User: The target is an AraC effector-binding domain-containing protein from Bacillaceae.

Target sequence: MTPELIQLKTKKLIGKSMQMSLNDDHTVELWRSFMPKLKTIKDRIDDNLYNMKVFEEKLDPARFTPDTLFHKWAAVEVREFDEKQNELEPIILNGGLYAMFYHHGPASEFHKTLQSFYEEWLPASDYLIDEREHFERFTKEYDPLDPNAVEEVWIPVKKK

Starting minibinder: MSERFLNLWLRLIPMLDRKFIPLAFASDDDIDEEEFEKKVEKRKKEFRKMIKKVMKKLKEEEDD

Predicted starting complex, target first:
């Protein structure tokens, strides 16, 4: 696989967030709380959904464990922030250099796509993982059992 | 810990998402909330078992 190197423009997102860890996950709770609010959002730019991870602490190999806390966001891109957003919170997705790749196929094969990036492309590249936002982008019609499913994976990178 | 170990943890996050986000998109017209919560908890336990396997592998690599 060869990811596309993209200079992402800064984006205005609105959504919901929850603090969690690998060992104490709240992803179902987060997305169940966010999905009913989608129809209330009037200034969406498109139908894309953002599953975004924000790491407040430095991504230090010596300190990162399955108990390390981070924020996960369920969000959509909007044209402008509106003070009357129904229980939704604004966040900036910071621009910068990203490695973007697709996963084609069912979710059961997703680990192969991630292995190809993290164990094959990244170590052979001139790039390191950056500490900016990690995210995936998909639509509400995403079906993890569909052999033709497509989703975008966006990993922030910087040159060595 | 090496950068490889950090990358193993970082890639588990989107793998976890693929096990849980689809549950949040399911229709709840006929779903018992208690049964749904049990299904979610079962998947969380399964994922924690995967985390333990990764931890065991990392500890074995440290013993070189």
């Amino acid at each position: 696989m060869t990811p596309e190197l993209i200079q992402l423009k800064t984006k205005k997102l609105i959504g919901k967030s929850m603090q969690m860890s690998l060992n104490d996950d709240h992803t179902v709770e987060l997305w169940r709380s966010f999905m009913p609010k989608l129809k209330t959002i009037k200034d969406r730019i498109d139908d894309n959904l953002y599953n975004m991870k924000v790491f407040e602490e430095k991504l230090d190999p010596a300190r990162f464990t399955p108990d390390t806390l981070f924020h996960k966001w369920a969000a959509v891109e909007v044209r402008e922030f509106d003070e009357k957003q129904n229980e939704l919170e604004p966040i900036i997705l910071n621009g910068g250099l990203y490695a973007m790749f697709y996963h084609h196929g069912p979710a059961s094969e997703f680990h192969k796509t991630l292995q190809s990036f993290y164990e094959e492309w990244l170590p052979a590249s001139d790039y390191l993982i950056d500490e900016r936002e990690h995210f995936e982008r998909f639509t509400k019609e995403y079906d993890p059992l569909d052999p033709n499913a497509v989703e975008e994976v966006w990993i922030p990178v910087k040159k060595k | 810990m090496s950068e490889r170990f950090l990358n193993l943890w970082l890639r588990l996050i989107p793998m976890l998402d693929r096990k849980f986000i689809p549950l949040a998109f399911a229709s709840d017209d006929d779903i018992d909330e208690e049964e749904f919560e049990k299904k979610v908890e079962k998947r969380k336990k399964e994922f924690r078992k995967m985390i333990k396997k990764v931890m065991k592998k990392l500890k074995e690599e440290e013993d070189d």

All structures and binding outcomes here are computed, not measured.

Binder D17 hydrogen-bonds to target N51 and forms salt bridges with K53 and K72, close to E136. With D17N, would the binder hold on more firmly?

Advisor: No, far less firmly, by prediction. No reliable bound structure emerges. Asparagine keeps the size but loses the charge, which the target's lysines probably favor.

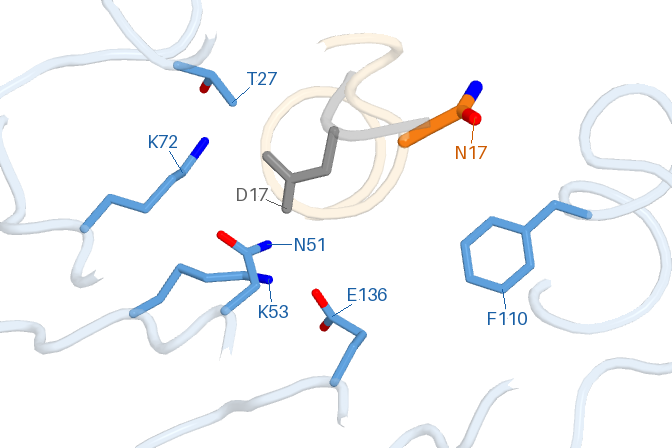
D17N overlaid on the earlier pose near target N51, K53 and K72, with the old side chain gray, the new orange and target residues blue. Throughout, dashed lines are the polar contacts of just the one model drawn; the text goes by what most predictions agree on, which may be fewer bonds.

User: Binder R11 lies against target L114 and Y118 and pairs with E119. How should R11Q rank against the running best?

Advisor: Above it in predicted binding, so R11Q carries forward. Glutamine keeps target Y118 and hydrogen-bonds to E119. A shorter, neutral side chain may fit better here.

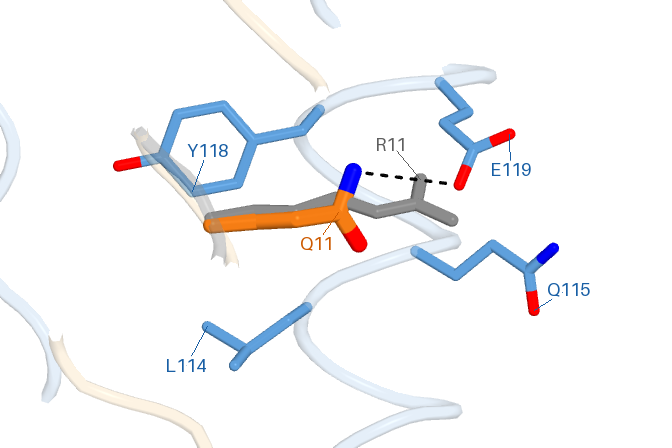
R11Q beside target L114, Y118 and E119.

User: Binder R18 pairs with target E151, K19 grazes A107 and P144, and I51 touches L22 and P66. Is R18Y/K19V/I51S a poorer binder?

Advisor: Yes, it is predicted to be far poorer. Tyrosine reaches target A107, F110 and P144 but forms no salt bridge, while valine and serine lack stable contacts. Lost charge and lost packing may both contribute.

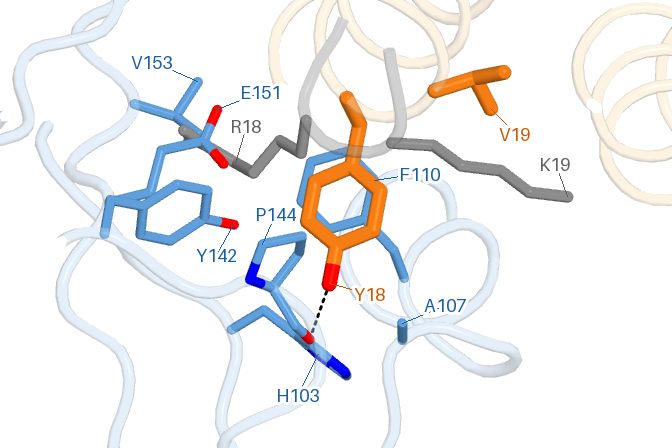
R18Y/K19V near target A107, F110, P144 and E151.

User: Would I51T alone, at that contact with target L22 and P66, hurt the grip?

Advisor: Yes, modelled binding weakens greatly. Threonine keeps target P66 but loses L22, suggesting it is too small or polar for this hydrophobic patch.

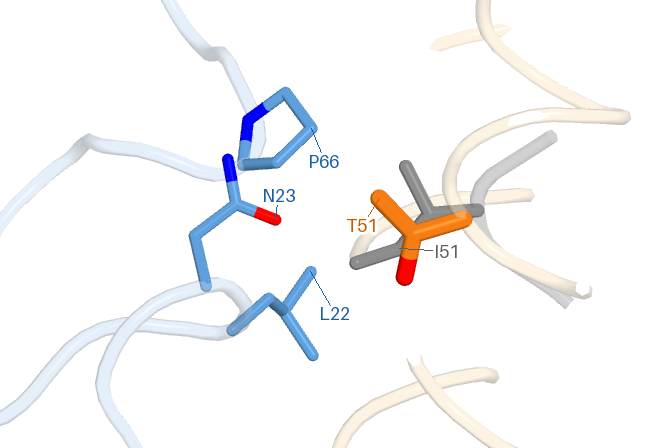
I51T beside target L22 and P66.

User: Binder E3 grazes target P61 and L128, L8 touches E119, and L12 touches L22. Would E3D/L8F/L12H bind any differently?

Advisor: Yes, far more weakly in the prediction. Aspartate still grazes target P61, phenylalanine hardly reaches E119, and histidine keeps L22. Polar histidine may suit that leucine poorly, but no edit is isolated.

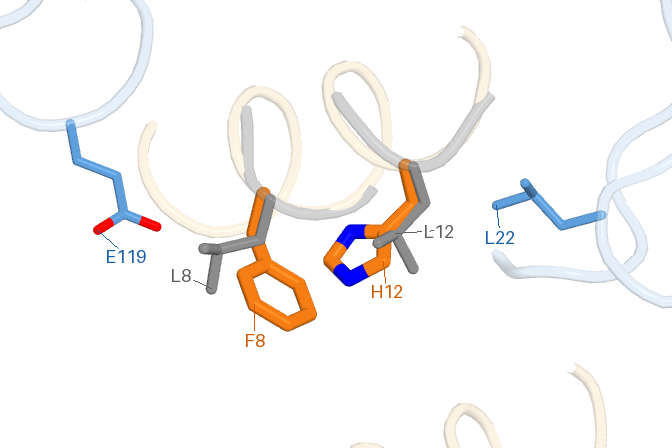
L8F/L12H near target E119 and L22.

User: What would you expect from I51V, again facing target L22 and P66?

Advisor: Expect weaker binding. Valine also keeps only target P66. Since it is hydrophobic, isoleucine's extra reach probably matters, with polarity perhaps explaining threonine's larger penalty.

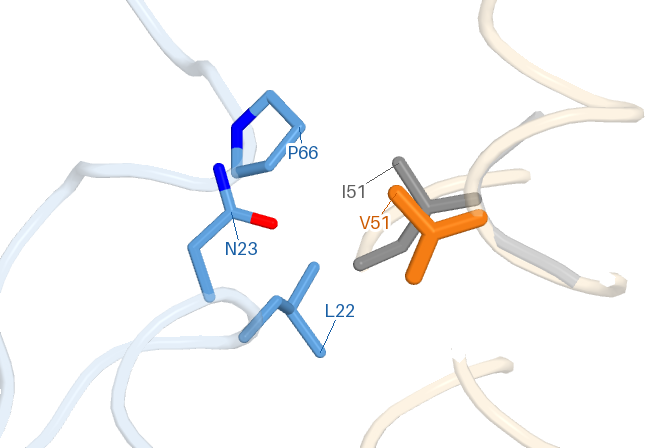
I51V beside target L22 and P66.

User: Binder L12 touches target L22, I13 meets L22, K53, F55 and F70, and F25 meets M35, L49, F138 and K140. Would L12V/I13M/F25W hold more firmly?

Advisor: No, the predicted hold is weaker. Tryptophan adds target W31 and Y142 while losing K140, valine scarcely reaches L22, and methionine loses F55. The losses may outweigh the added aromatic packing.

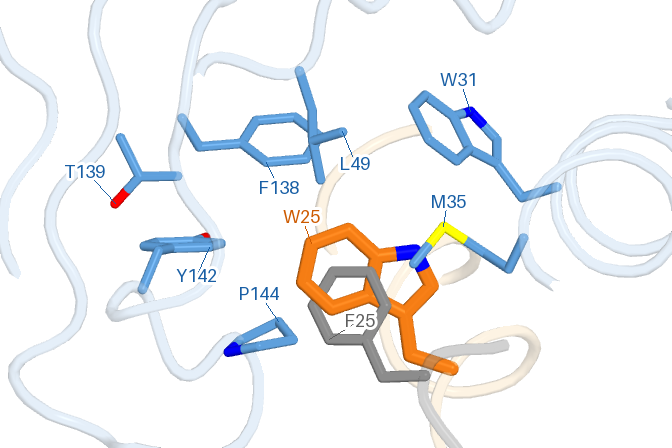
F25W among target W31, M35, L49, F138 and Y142.

User: Binder E3 skims target P61 and L128, A24 touches W31, and F36 covers V28 and R32. Where does E3R/A24L/F36Y rank?

Advisor: Far below the running best in computed binding. Arginine settles against target L128 and the other two keep their partners, so these contacts don't explain the drop.

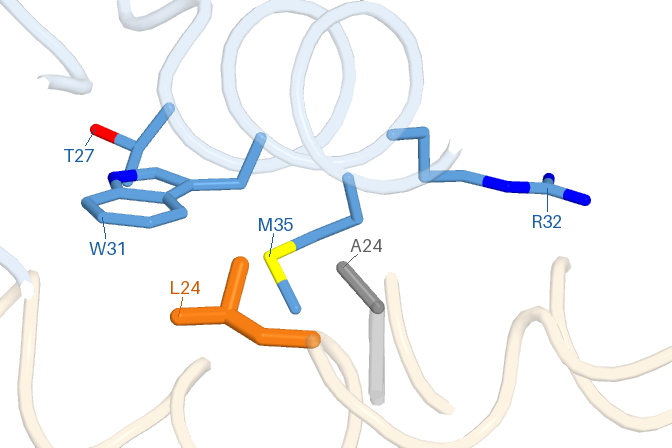
A24L near target W31 and R32.

User: Binder N7 hydrogen-bonds to target Y118's backbone and Q11 to E119, while P22 touches Y142 and P144. Is N7Y/Q11P/P22A a poorer binder?

Advisor: Yes, much poorer, as modelled. Both hydrogen bonds vanish and alanine keeps only target P144. The new proline touches target L114 and Y118 but may distort the binder's first helix.

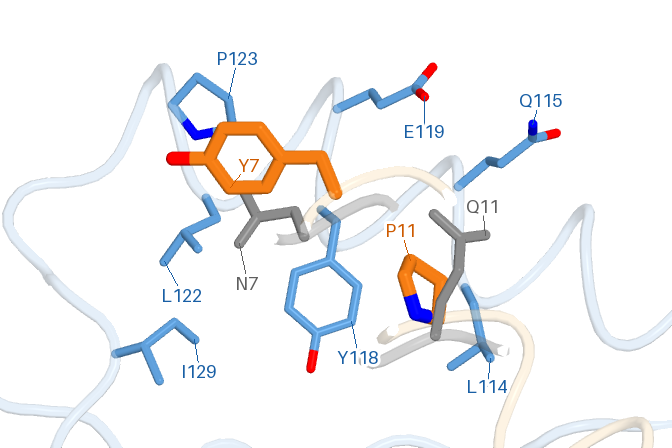
N7Y/Q11P near target L114, Y118 and E119.

User: Binder R43 bonds with target D25 and T27, while binder F47 and I51 share target L22. Would R43H/F47V/I51Q hurt the grip?

Advisor: Yes, predicted binding falls sharply, with no dependable placement. Losing hydrophobic cover over target L22 is a plausible cause, consistent with the other edits at binder position 51.

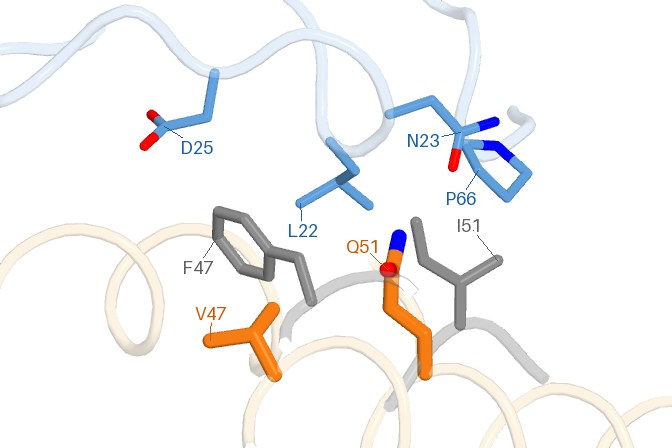
F47V/I51Q near target L22, D25 and P66.

User: Binder Q11 hydrogen-bonds to target E119, and binder R18 and R43 pair with target E151 and D25. Would Q11I/R18K/R43M bind differently?

Advisor: No, essentially no differently in the prediction, so the running best stays. Isoleucine meets target H111, L114, Q115 and Y118, lysine preserves the E151 salt bridge, and methionine disengages. Gains and losses may cancel.

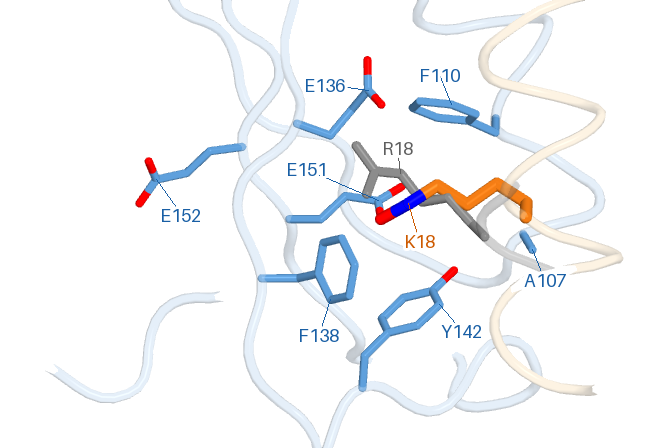
R18K near target F110, Y142 and E151.

User: Binder I21 nestles among target T27, W31, N51 and F138. What would you expect from I21Y?

Advisor: Expect much weaker binding. Tyrosine hydrogen-bonds to target N51 and touches F138 and Y142, but leaves T27 and W31. The ring is probably too bulky for isoleucine's niche.

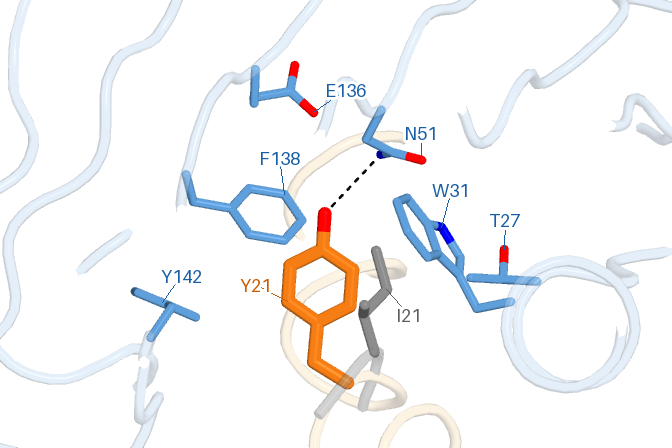
I21Y among target W31, N51, F138 and Y142.

User: Binder P14 rests on target L114. Would P14W hold more firmly?

Advisor: No, about as firmly by prediction, and it isn't kept. Tryptophan reaches target residues including K53, F110 and I155 and hydrogen-bonds to Y118. There seems to be room, but filling it brings no clear benefit.

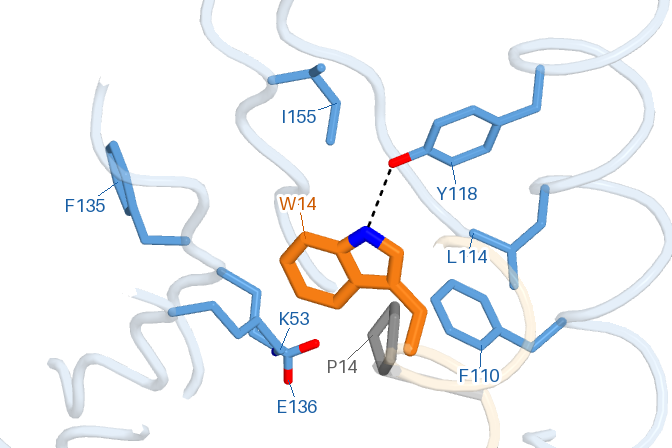
P14W among target K53, F110, L114, Y118 and I155.

User: Binder M1 has no lasting contact with the target. How should M1V rank?

Advisor: Below the running best in predicted binding. Valine makes no lasting contact either, and the shifts elsewhere offer no clear explanation.

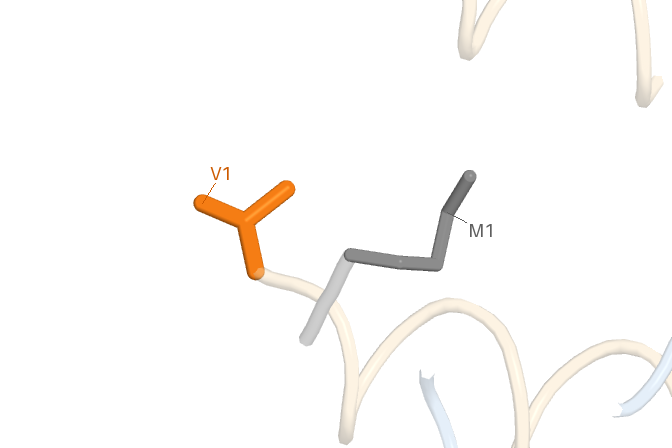
M1V with the old binder overlaid on the new pose and no target residue nearby.

User: Binder Q11 bonds with target E119, R18 pairs with E151, and I31 grazes R32. Is Q11R/R18M/I31E a poorer binder?

Advisor: Yes, this mutant is predicted to be far poorer. The binder shifts, with arginine skimming target Y118, methionine lying against D25, and glutamate disengaged. Losing the salt bridge to target E151 may remove an anchor.

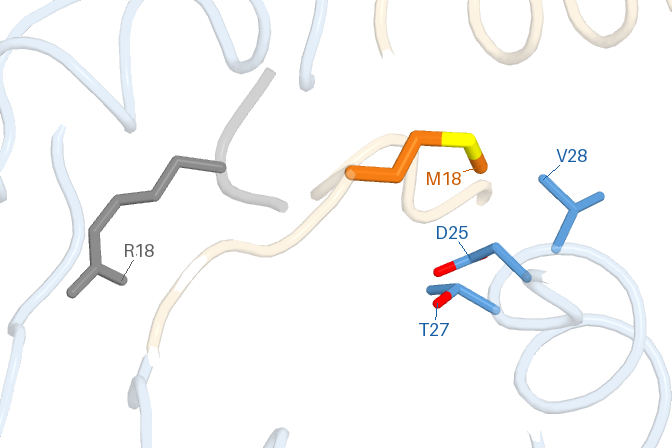
R18M near target D25, T27 and V28, with the old binder overlaid on the new pose.

User: Binder L8 touches target E119, A24 touches W31, and I31 skims R32. Would L8A/A24G/I31T hurt the grip?

Advisor: Yes, computed binding weakens greatly, and the binder's placement is uncertain. All three edits remove hydrophobic surface, and glycine may also loosen the helix.

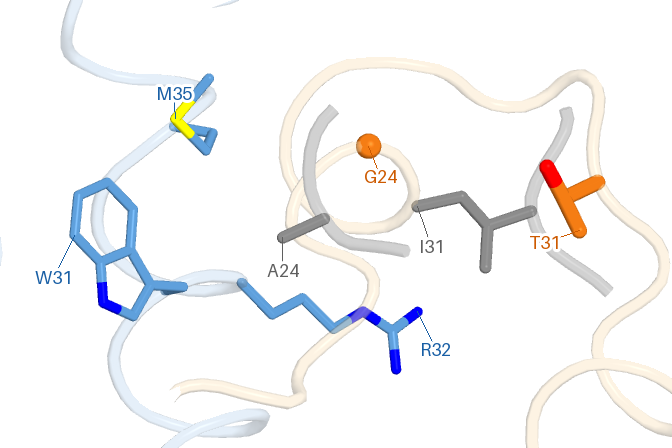
A24G/I31T overlaid on the earlier pose near target W31, R32 and M35.

User: Binder E3 grazes target P61 and L128, P22 touches Y142 and P144, and A26 has no regular partner. Would E3Q/P22A/A26N bind differently?

Advisor: Yes, more strongly by prediction, making it the running best. Glutamine grazes target P61, alanine keeps P144, and asparagine stays free. Binder R18 gains a salt bridge to target E136. Removing proline may relax the helix, though no edit can be credited alone.

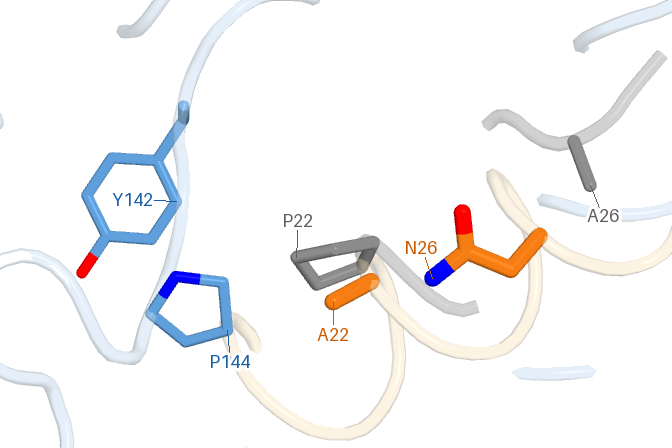
P22A/A26N near target Y142 and P144.

User: Binder N7 touches target Y118, W9 spans L22, F64 and P66, and P14 meets L114. What would you expect from N7F/W9Y/P14G?

Advisor: Expect weaker binding. Phenylalanine adds target L122 and I129, but tyrosine loses P66 and glycine only brushes F110 and L114. Thinner packing there and a more flexible helix may be responsible.

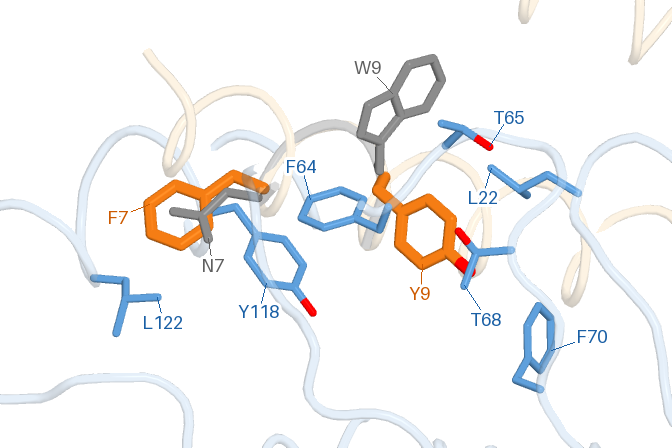
N7F/W9Y near target L22, F64, Y118 and L122.

User: Binder D17 now bonds with target N51 and K72, close to acidic D25 and E136. Would D17T hold more firmly?

Advisor: No, far less firmly, as modelled. Threonine hydrogen-bonds to target N51 and E136, but the K72 salt bridge disappears, as does binder R18's bridge to E136. As with asparagine, losing the charge seems to cost more than easing repulsion gains.

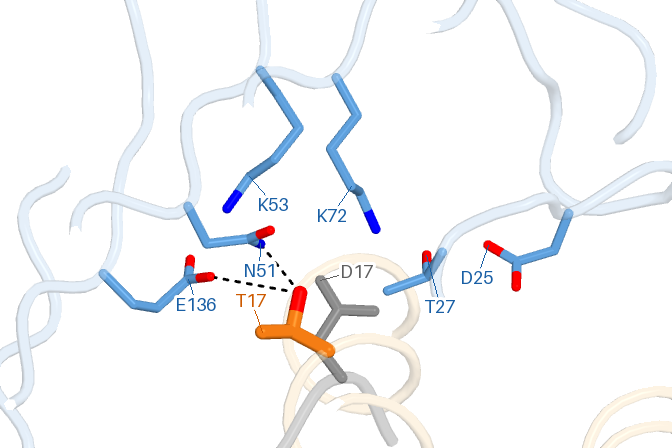
D17T among target D25, N51, K72 and E136.

User: Which design is best overall, and what does this target want?

Advisor: The best carries E3Q/R11Q/P22A/A26N and is predicted to bind far better than the start.

Final sequence: MSQRFLNLWLQLIPMLDRKFIALAFNSDDDIDEEEFEKKVEKRKKEFRKMIKKVMKKLKEEEDD

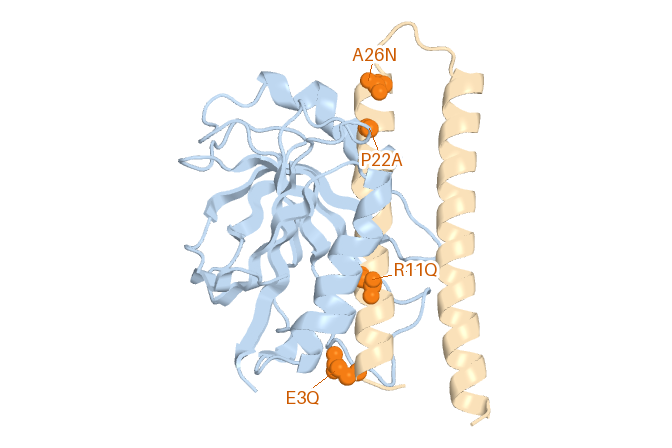
The final complex, with the target pale blue, the binder pale orange and the changed side chains as orange spheres.

The predictions favor a largely hydrophobic first helix with charged anchors. Binder L6, W9, L10 and I13 cover the target patch around L22, F55, L59 and F64, while binder I21 and F25 meet target W31, M35, L49 and F138. On the second helix, binder I51 appears to need both length and hydrophobicity to reach target L22.

They also favor an acid at binder position 17, facing target K72, and probably a positive charge at 18, facing target E151. Glutamine outranks arginine at 11, and the edits at 3, 22 and 26 are supported only as a group. They disfavor neutralizing D17, shrinking I51 or putting tyrosine at 21. New glycines or prolines in the first helix also look risky, though they appear only alongside other edits.